Shaping an antibody interface on a DUF222 protein

The starting design was an antibody Fv that sat against a mostly helical site on a DUF222 domain-containing protein from Mycolicibacterium fluoranthenivorans. Structures were modelled, and every verdict on binding came from a calculation on the interface rather than an experiment.

Target sequence: MGPPSETELAWAIVEHATTHLTFRKRSEICMHIGAGDARLAIEIVLKSYVAAQRVLPGYLAAGAHAWIACYSGNVDEPRIRRLIHDATSTPATSEEH

Starting design: VH: EVQLQQSGAELVKPGASVKLSCTASGFNITYYFMHWVKQRPEKGLEWIGRIFPGNGDTKYDPKFQDKATITADTSSNTAYLQLSSLTSEDTAVYYCAGGGYRPIGYWGQGTTLTVSS VL: DIQMTQSPASLSASVGETVTITCRASGNIYNHLAWYQQKQGKSPQLLVYNAKNLQDGVPSRFSGSGSGTQYSLKINSLQPEDFGSYYCQHDDPNYYTFGGGTKLEIK

Predicted structure:
Amino acid sequence: MGPPSETELAWAIVEHATTHLTFRKRSEICMHIGAGDARLAIEIVLKSYVAAQRVLPGYLAAGAHAWIACYSGNVDEPRIRRLIHDATSTPATSEEH
Amino acid sequence: EVQLQQSGAELVKPGASVKLSCTASGFNITYYFMHWVKQRPEKGLEWIGRIFPGNGDTKYDPKFQDKATITADTSSNTAYLQLSSLTSEDTAVYYCAGGGYRPIGYWGQGTTLTVSS
Amino acid sequence: DIQMTQSPASLSASVGETVTITCRASGNIYNHLAWYQQKQGKSPQLLVYNAKNLQDGVPSRFSGSGSGTQYSLKINSLQPEDFGSYYCQHDDPNYYTFGGGTKLEIK
């Protein structure tokens, strides 16, 4: 078994995010997945976690880490890894140093 | 078909160190969180920590920060738990477990560690 | 760090009964909760994830519920194979806290 596909990860995260997304935002993300822009959909939904001060559950965090492993050496990798870090870090347990 | 095979039982003296292993078959640990869990006799489960072998990222319960070191070797598809400065409180069964983005809980069979003088 | 308080610590019930096990988090965990079953002498097995999602192969007599800080596992019509220990766990990527466990025994 290898990493999840972008499409598989996108659907799994959107399904989990239903509790903090508006219908309009969810429809936008689903449209991107349907149009083949699963990477953009993942970025949008991860930003929604950060904006809502929520973190991914452990099983989806594992999926996000596996997914971004495919971007080693990519110029966008540092930005995407920071986004994953922010969506997996609890605001209350993060130290403001 | 998917299996986590853990190393055999260990009997060690207080003050020593031990390194337990967990070898996966049927999946590549590079893409999974690999966890270690402690269970003392007649006690509950205690999460020790996890590693993402793909980048080496580790997290630990603070209780185990100075006791445990989790490593992985992706070429042998094996995760490791090293426990240092052993005491009788470290006598337990230790489980490895794998977690992916679909929560397919793969658990090893457990390794019994006995710390006795 | 989130603490998980599980109750009861032990429970006796007969085959055919319905039981409920509860888990309380010290703060909102946003349904990031898993339930595990551990039979005597065996490794734990995942039953429920994301508070309410039944893992594949788990009988429908198991159900998870709750939100915020209060969560429950309900087992309808207990079968002989359901006796053992049950654990909740906060499924957080940085700190995977287990509850103290519930031992379910045959009456």
């Amino acid at each position: 078994m290898g990493p999840p596909s972008e499409t598989e990860l996108a659907w799994a995260i959107v399904e989990h995010a239903t509790t903090h997304l508006t219908f309009r935002k969810r429809s936008e993300i689903c449209m991107h997945i349907g149009a083949g822009d699963a990477r953009l959909a993942i970025e949008i939904v991860l930003k929604s976690y950060v904006a809502a001060q929520r973190v991914l559950p452990g099983y989806l965090a594992a999926g996000a880490h596996a997914w971004i492993a495919c971007y080693s050496g990519n110029v966008d990798e540092p930005r995407i890894r920071r986004l994953i870090h922010d969506a997996t870090s609890t605001p209350a347990t993060s130290e403001e140093h | 078909e998917v299996q986590l095979q853990q190393s055999g039982a260990e009997l060690v003296k207080p003050g020593a160190s031990v390194k337990l292993s967990c070898t996966a078959s049927g999946f590549n640990i590079t893409y999974y969180f690999m966890h270690w869990v402690k269970q003392r006799p007649e006690k509950g489960l205690e999460w020790i920590g996890r590693i993402f072998p793909g980048n080496g990222d580790t997290k630990y319960d603070p209780k185990f920060q100075d006791k445990a070191t989790i490593t992985a070797d992706t070429s042998s598809n094996t995760a490791y738990l090293q426990l240092s400065s052993l005491t009788s409180e470290d006598t337990a069964v230790y489980y490895c477990a794998g977690g992916g983005y679909r929560p397919i809980g793969y658990w090893g069979q457990g390794t019994t560690l006995t710390v006795s003088s | 760090d989130i603490q998980m308080t599980q109750s009861p610590a032990s429970l006796s019930a007969s085959v055919g009964e319905t039981v409920t096990i509860t888990c309380r988090a010290s703060g909102n965990i946003y349904n990031h909760l898993a339930w595990y079953q551990q039979k005597q002498g065996k490794s734990p097995q995942l039953l429920v994830y994301n508070a309410k999602n039944l893992q594949d192969g788990v009988p429908s007599r198991f159900s998870g519920s709750g939100s915020g800080t209060q969560y429950s596992l309900k087992i309808n019509s207990l079968q002989p194979e359901d006796f053992g220990s049950y654990y909740c766990q906060h499924d957080d990527p940085n700190y995977y806290t287990f509850g103290g466990g519930t031992k379910l025994e045959i009456k």

Binder residues carry H: for the heavy chain or L: for the light chain, numbered sequentially along each; target residues have no prefix. H:Y31, H:F33 and H:F52 lay along the target helix spanning A61 to A69, while CDR-H3 reached P4, the first helix and Y59. The light chain met H16 and the stretch from R54 to A61. Each step tested a change on the parent, the best design up to that point.

The first step was L:H32D in CDR-L1, where the histidine had rested against H16 and P57 and hydrogen-bonded to H16. Predicted affinity increased, and the variant became the parent. Aspartate kept the hydrogen bond and the P57 contact. A carboxylate probably made a better partner for the target histidine than another imidazole did.

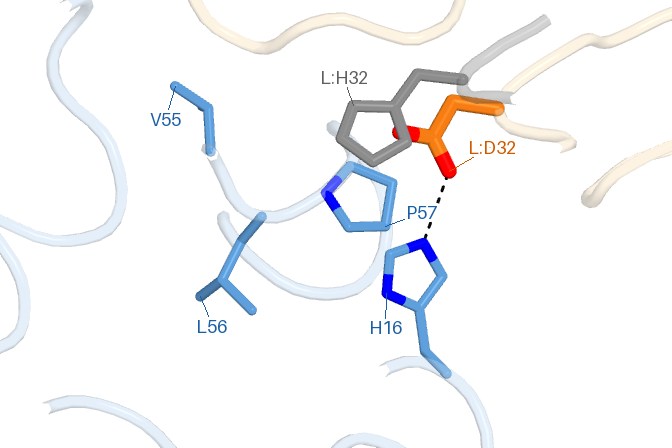
L:H32D near H16 and P57, with the old side chain gray, the new one orange and target residues blue. Throughout, dashed lines are the polar contacts of just the one model drawn; the text follows the consensus of the predictions, so the two can differ.

Next came L:D92I in CDR-L3, replacing an aspartate that only grazed V55 and G58. The calculation strongly disfavored it. Isoleucine merely brushed L56 through G58 and T90, while L:D91 lost packing against G58 and the heavy chain lost A12 and A69. A hydrophobic group with little to bury may have disturbed the seating of the whole Fv.

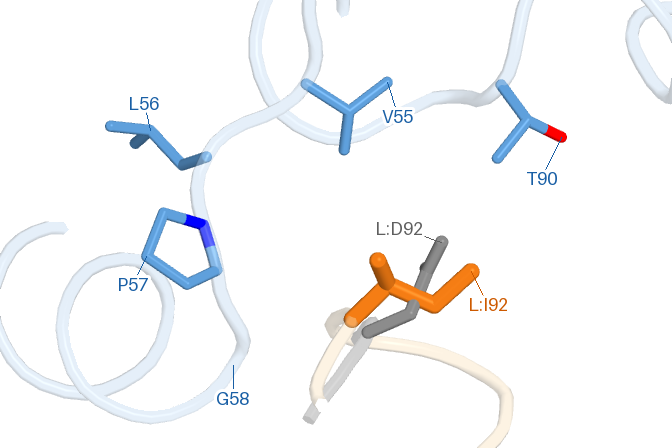
L:D92I beside V55 through G58 and T90.

L:P93S altered the neighboring proline, which nestled among V55, P57, G58 and A61. Predicted affinity decreased. Serine hydrogen-bonded to the L56 backbone, but of the old contacts it kept only P57. The new bond apparently could not replace the fit of the ring.

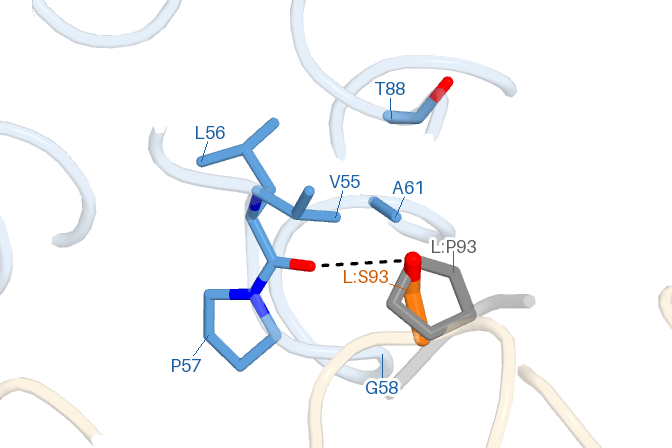
L:P93S with V55 through G58, A61 and T88.

L:P93R put a long, charged side chain in place of the same ring. This was disfavored by the calculation. Arginine touched V55 and T88 and made a backbone hydrogen bond with G58, but the pose shifted, and H:F33 lost A61 while H:F52 lost H65. The site seemed unable to take arginine without moving the binder.

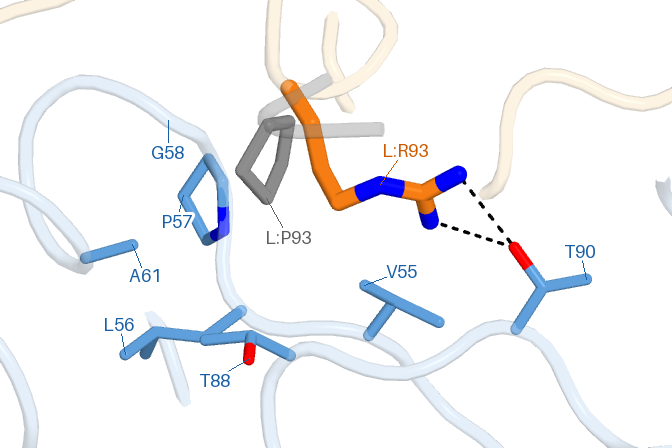
L:P93R among V55 through G58, A61, T88 and T90.

With L:P93V, the proline against V55 through A61 gave way to a compact hydrophobic residue. Predicted affinity fell sharply, and the complex could not be modelled reliably. No contacts were available to explain this, but proline's restraint of the loop backbone may have mattered more than its nonpolar surface.

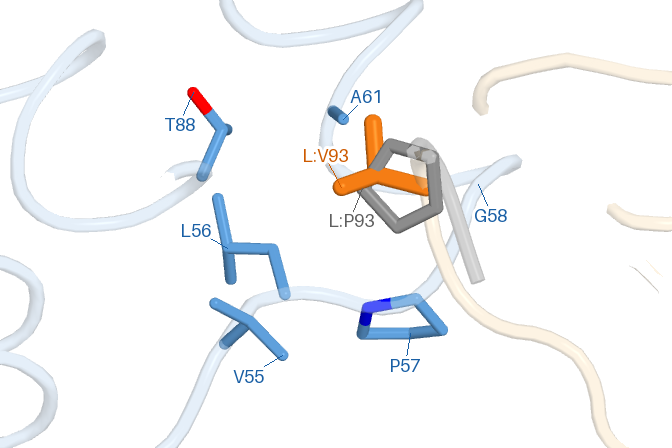
L:P93V at the site formed by V55 through G58, A61 and T88.

L:Y30F removed the hydroxyl from a CDR-L1 tyrosine that leaned on R54. The calculation was indifferent, and the parent stayed. Phenylalanine made the same contact, so the hydroxyl appeared dispensable.

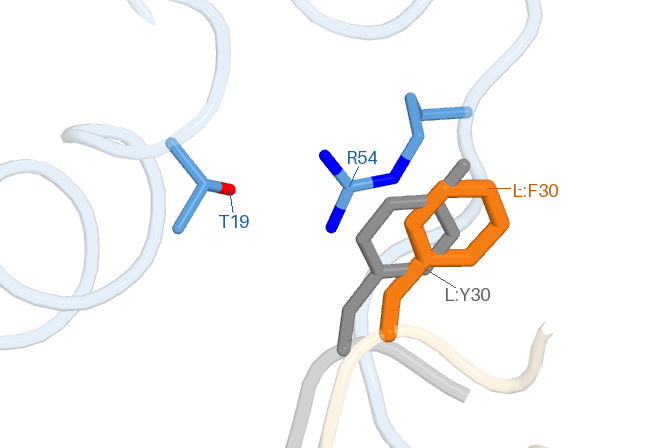
L:Y30F near R54 and T19.

L:D92L returned to the aspartate at the edge of V55 and G58. Predicted affinity went down. Leucine did settle against V55, yet the A12, A69 and G58 contacts lost with isoleucine disappeared again. Both results suggested that a hydrophobic replacement for this acid carried costs elsewhere.

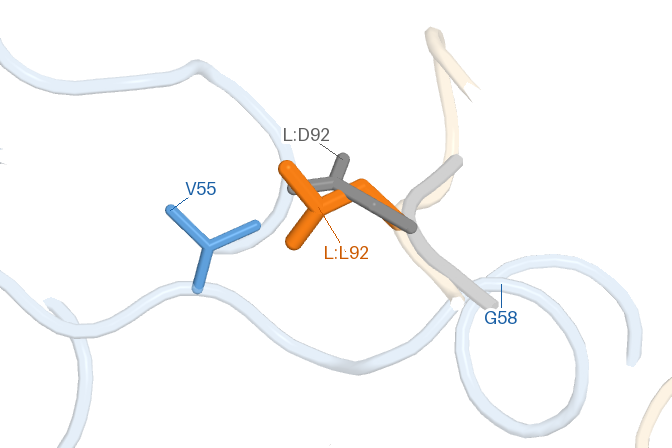
L:D92L beside V55 and G58.

In CDR-H3, H:P103Y replaced a proline lying against Y59. The calculation disfavored this heavily and gave no trustworthy placement of the binder. Tyrosine might have been too bulky, or the loop might have needed proline's rigidity.

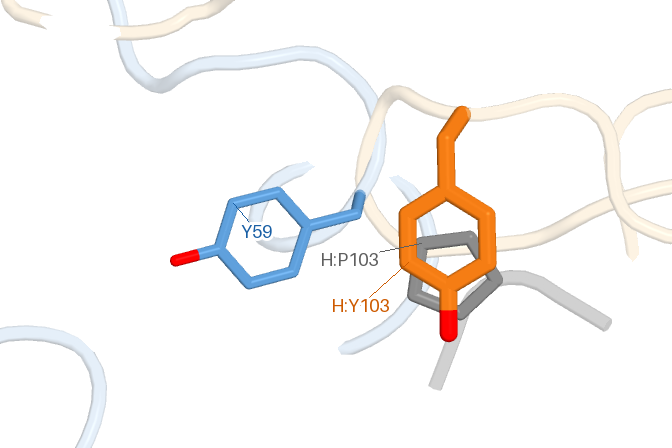
H:P103Y near Y59, with the variant laid onto the parent's pose.

H:F52L exchanged the CDR-H2 ring resting on H65 for an aliphatic side chain. A decrease in predicted affinity followed. Leucine still reached H65, though H:Y101 lost A12. A flat aromatic face probably suited the histidine better.

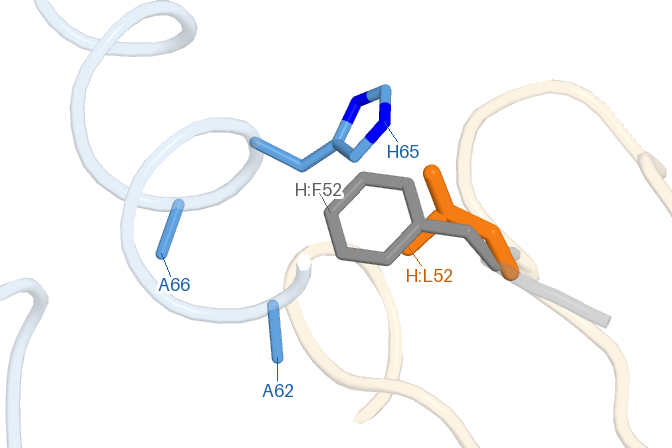
H:F52L next to A62, H65 and A66.

H:Y101W enlarged a CDR-H3 residue that touched P4 and A12 and hydrogen-bonded to the E8 backbone. The calculation favored it, and it joined L:H32D in the parent. Tryptophan gave up the hydrogen bond but covered P4, E8, A12 and G63. The broader ring likely filled more of the space between the two helices, where alanine and glycine left room.

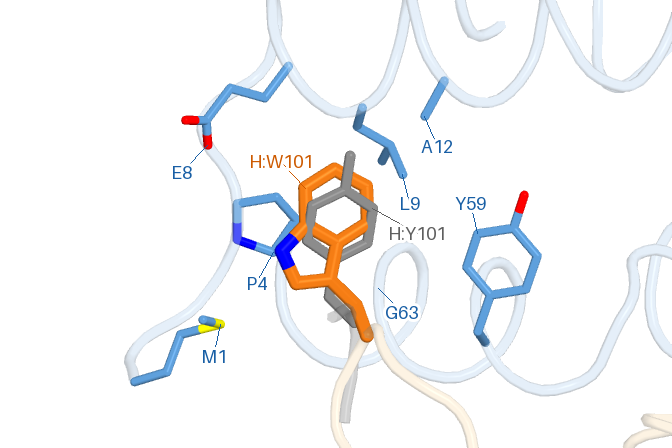
H:Y101W with P4, E8, L9, A12, Y59 and G63.

L:N53K changed a CDR-L2 asparagine that had no consistent contact with the target. Predicted affinity was essentially unchanged, and the change was not kept. Lysine formed a salt bridge with E15, while H:W101 lost G63. An ion pair at the rim may have earned little because water already solvated both charges well.

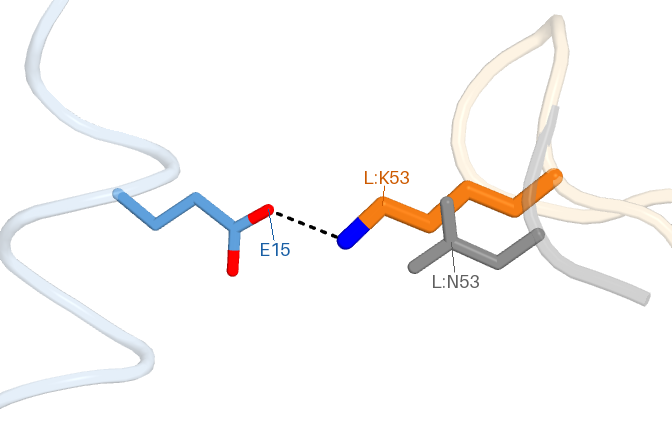
L:N53K near E15.

L:D92E lengthened the acid that skimmed V55 and G58. The calculation showed no real preference, so aspartate remained. Glutamate made the same glancing contacts. Set beside isoleucine and leucine, this suggested that charge or polarity mattered here more than length.

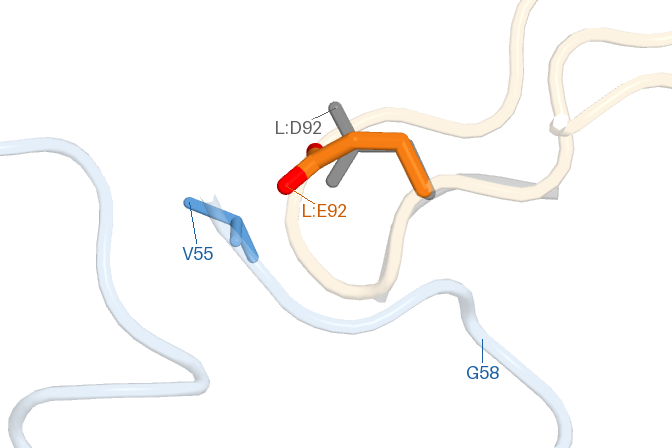
L:D92E beside V55 and G58.

L:P93M offered a flexible nonpolar chain in place of the proline contacting V55, P57, G58 and A61. Predicted affinity dropped steeply, with no dependable model of the complex. Small, charged, branched and flexible replacements had now all fared worse, pointing to a role for proline's ring and backbone geometry.

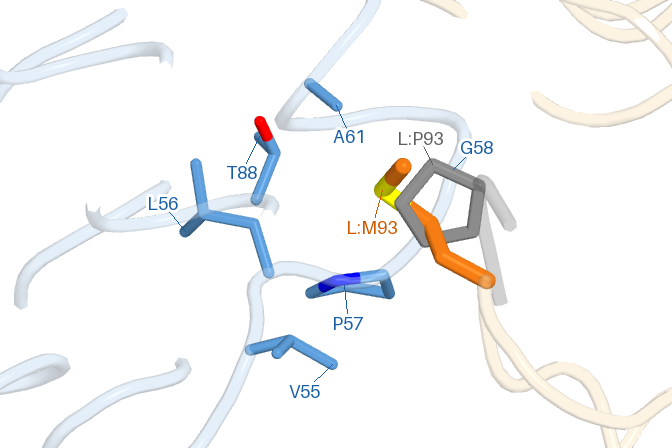
L:P93M at the site formed by V55 through G58, A61 and T88.

L:D91N turned an acid into an amide in CDR-L3. The aspartate had touched P57 and G58, hydrogen-bonded to the G58 and Y59 backbone, and paired its own backbone with G58. The change was strongly disfavored by the calculation. Asparagine kept the bonds to G58 but lost the packing and the bond to Y59. These residues begin a helix, whose exposed NH groups and partial positive charge were probably best capped by a carboxylate.

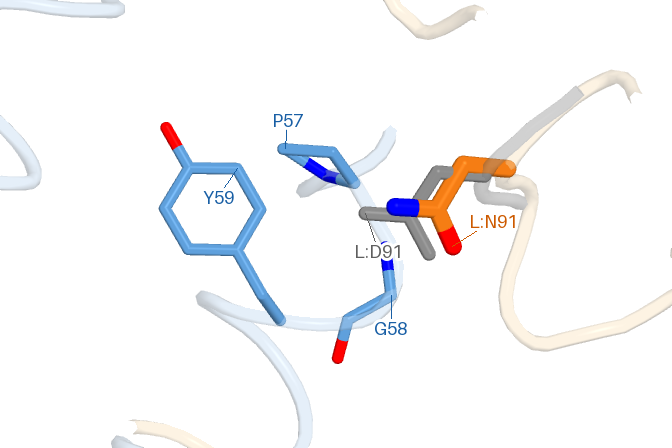
L:D91N facing P57, G58 and Y59.

H:G99Q added a side chain in CDR-H3, where glycine had only faint contact with A62. Predicted affinity rose, and this change was carried forward too. Glutamine lay against G58 and Y59, and H:R102 gained contact with M1. The new side chain seemed to fill a gap near the start of the helix.

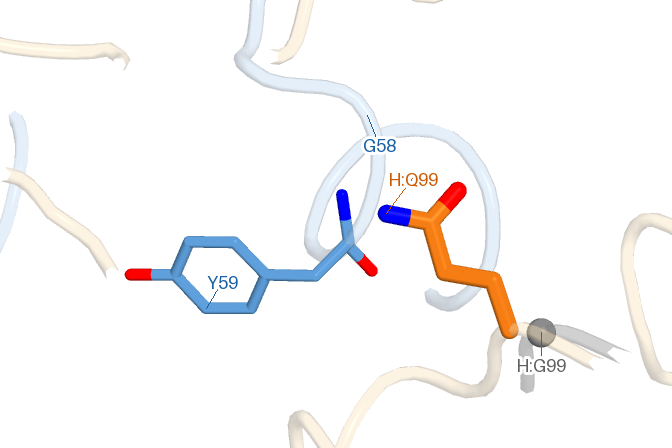
H:G99Q beside G58 and Y59.

L:D91Y placed a ring where aspartate had touched P57 and bonded to the G58 and Y59 backbone. The result was a large decrease in predicted affinity. Tyrosine contacted P57 and Y59 and kept the backbone pairing with G58, but the side-chain hydrogen bonds vanished. H:Q99 also lost G58, and L:Y49 lost Y59. As with asparagine, the missing carboxylate cap was the likely cause, here perhaps compounded by crowding.

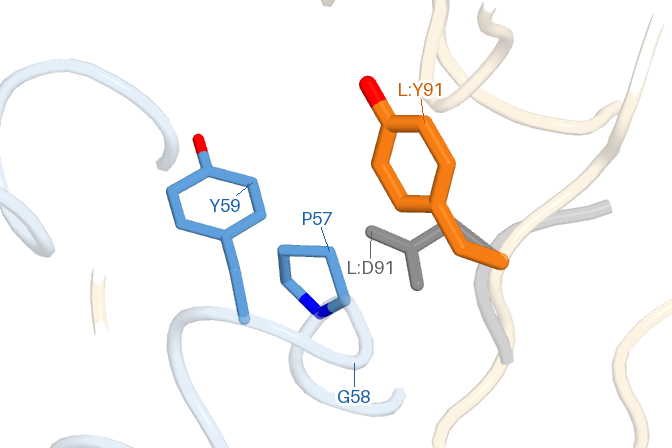
L:D91Y facing P57, G58 and Y59.

L:Y30Q swapped the tyrosine on R54 for a flexible polar residue. Predicted affinity held about level, and the parent was retained. Glutamine still touched R54 and added a hydrogen bond to it through its own backbone. Evidently the aromatic ring was not required either.

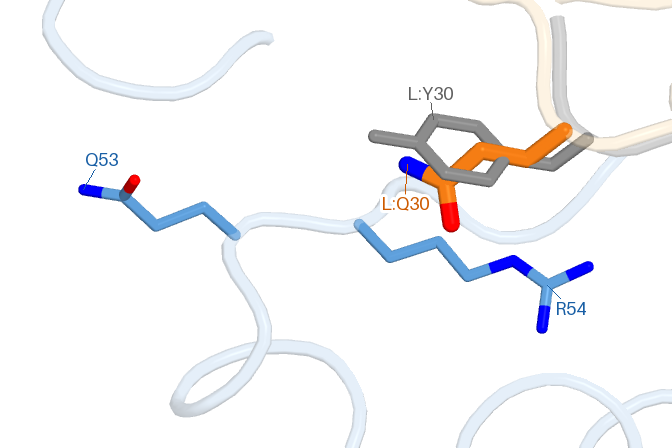
L:Y30Q near Q53 and R54.

The best design overall combined L:H32D, H:Y101W and H:G99Q. The calculation favored it greatly over the start, and its interface was modelled with confidence.

Final design: VH: EVQLQQSGAELVKPGASVKLSCTASGFNITYYFMHWVKQRPEKGLEWIGRIFPGNGDTKYDPKFQDKATITADTSSNTAYLQLSSLTSEDTAVYYCAGQGWRPIGYWGQGTTLTVSS VL: DIQMTQSPASLSASVGETVTITCRASGNIYNDLAWYQQKQGKSPQLLVYNAKNLQDGVPSRFSGSGSGTQYSLKINSLQPEDFGSYYCQHDDPNYYTFGGGTKLEIK

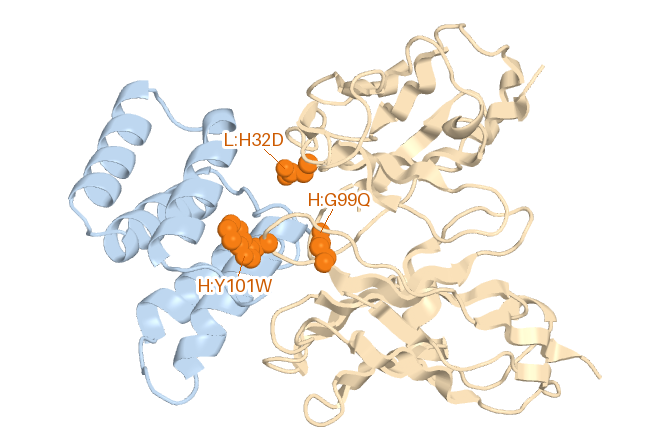
The whole final complex, with the target pale blue, the binder pale orange and the side chains changed from the start as orange spheres.

For this target, the predictions favored a close fit around P57, G58 and Y59: aspartate at L:91 to cap the helix, prolines at L:93 and H:103, and glutamine at H:99 to fill the neighboring space. They also favored aspartate at L:32 facing H16, tryptophan at H:101 between the helices, and an aromatic ring at H:52 against H65. L:92 accepted either acid, L:30 tolerated aromatic or polar residues, and a salt bridge from L:53 brought no net gain. The changes to avoid, by these calculations, were removing the L:91 carboxylate, replacing either proline and making L:92 hydrophobic, even when the replacement made new contacts of its own.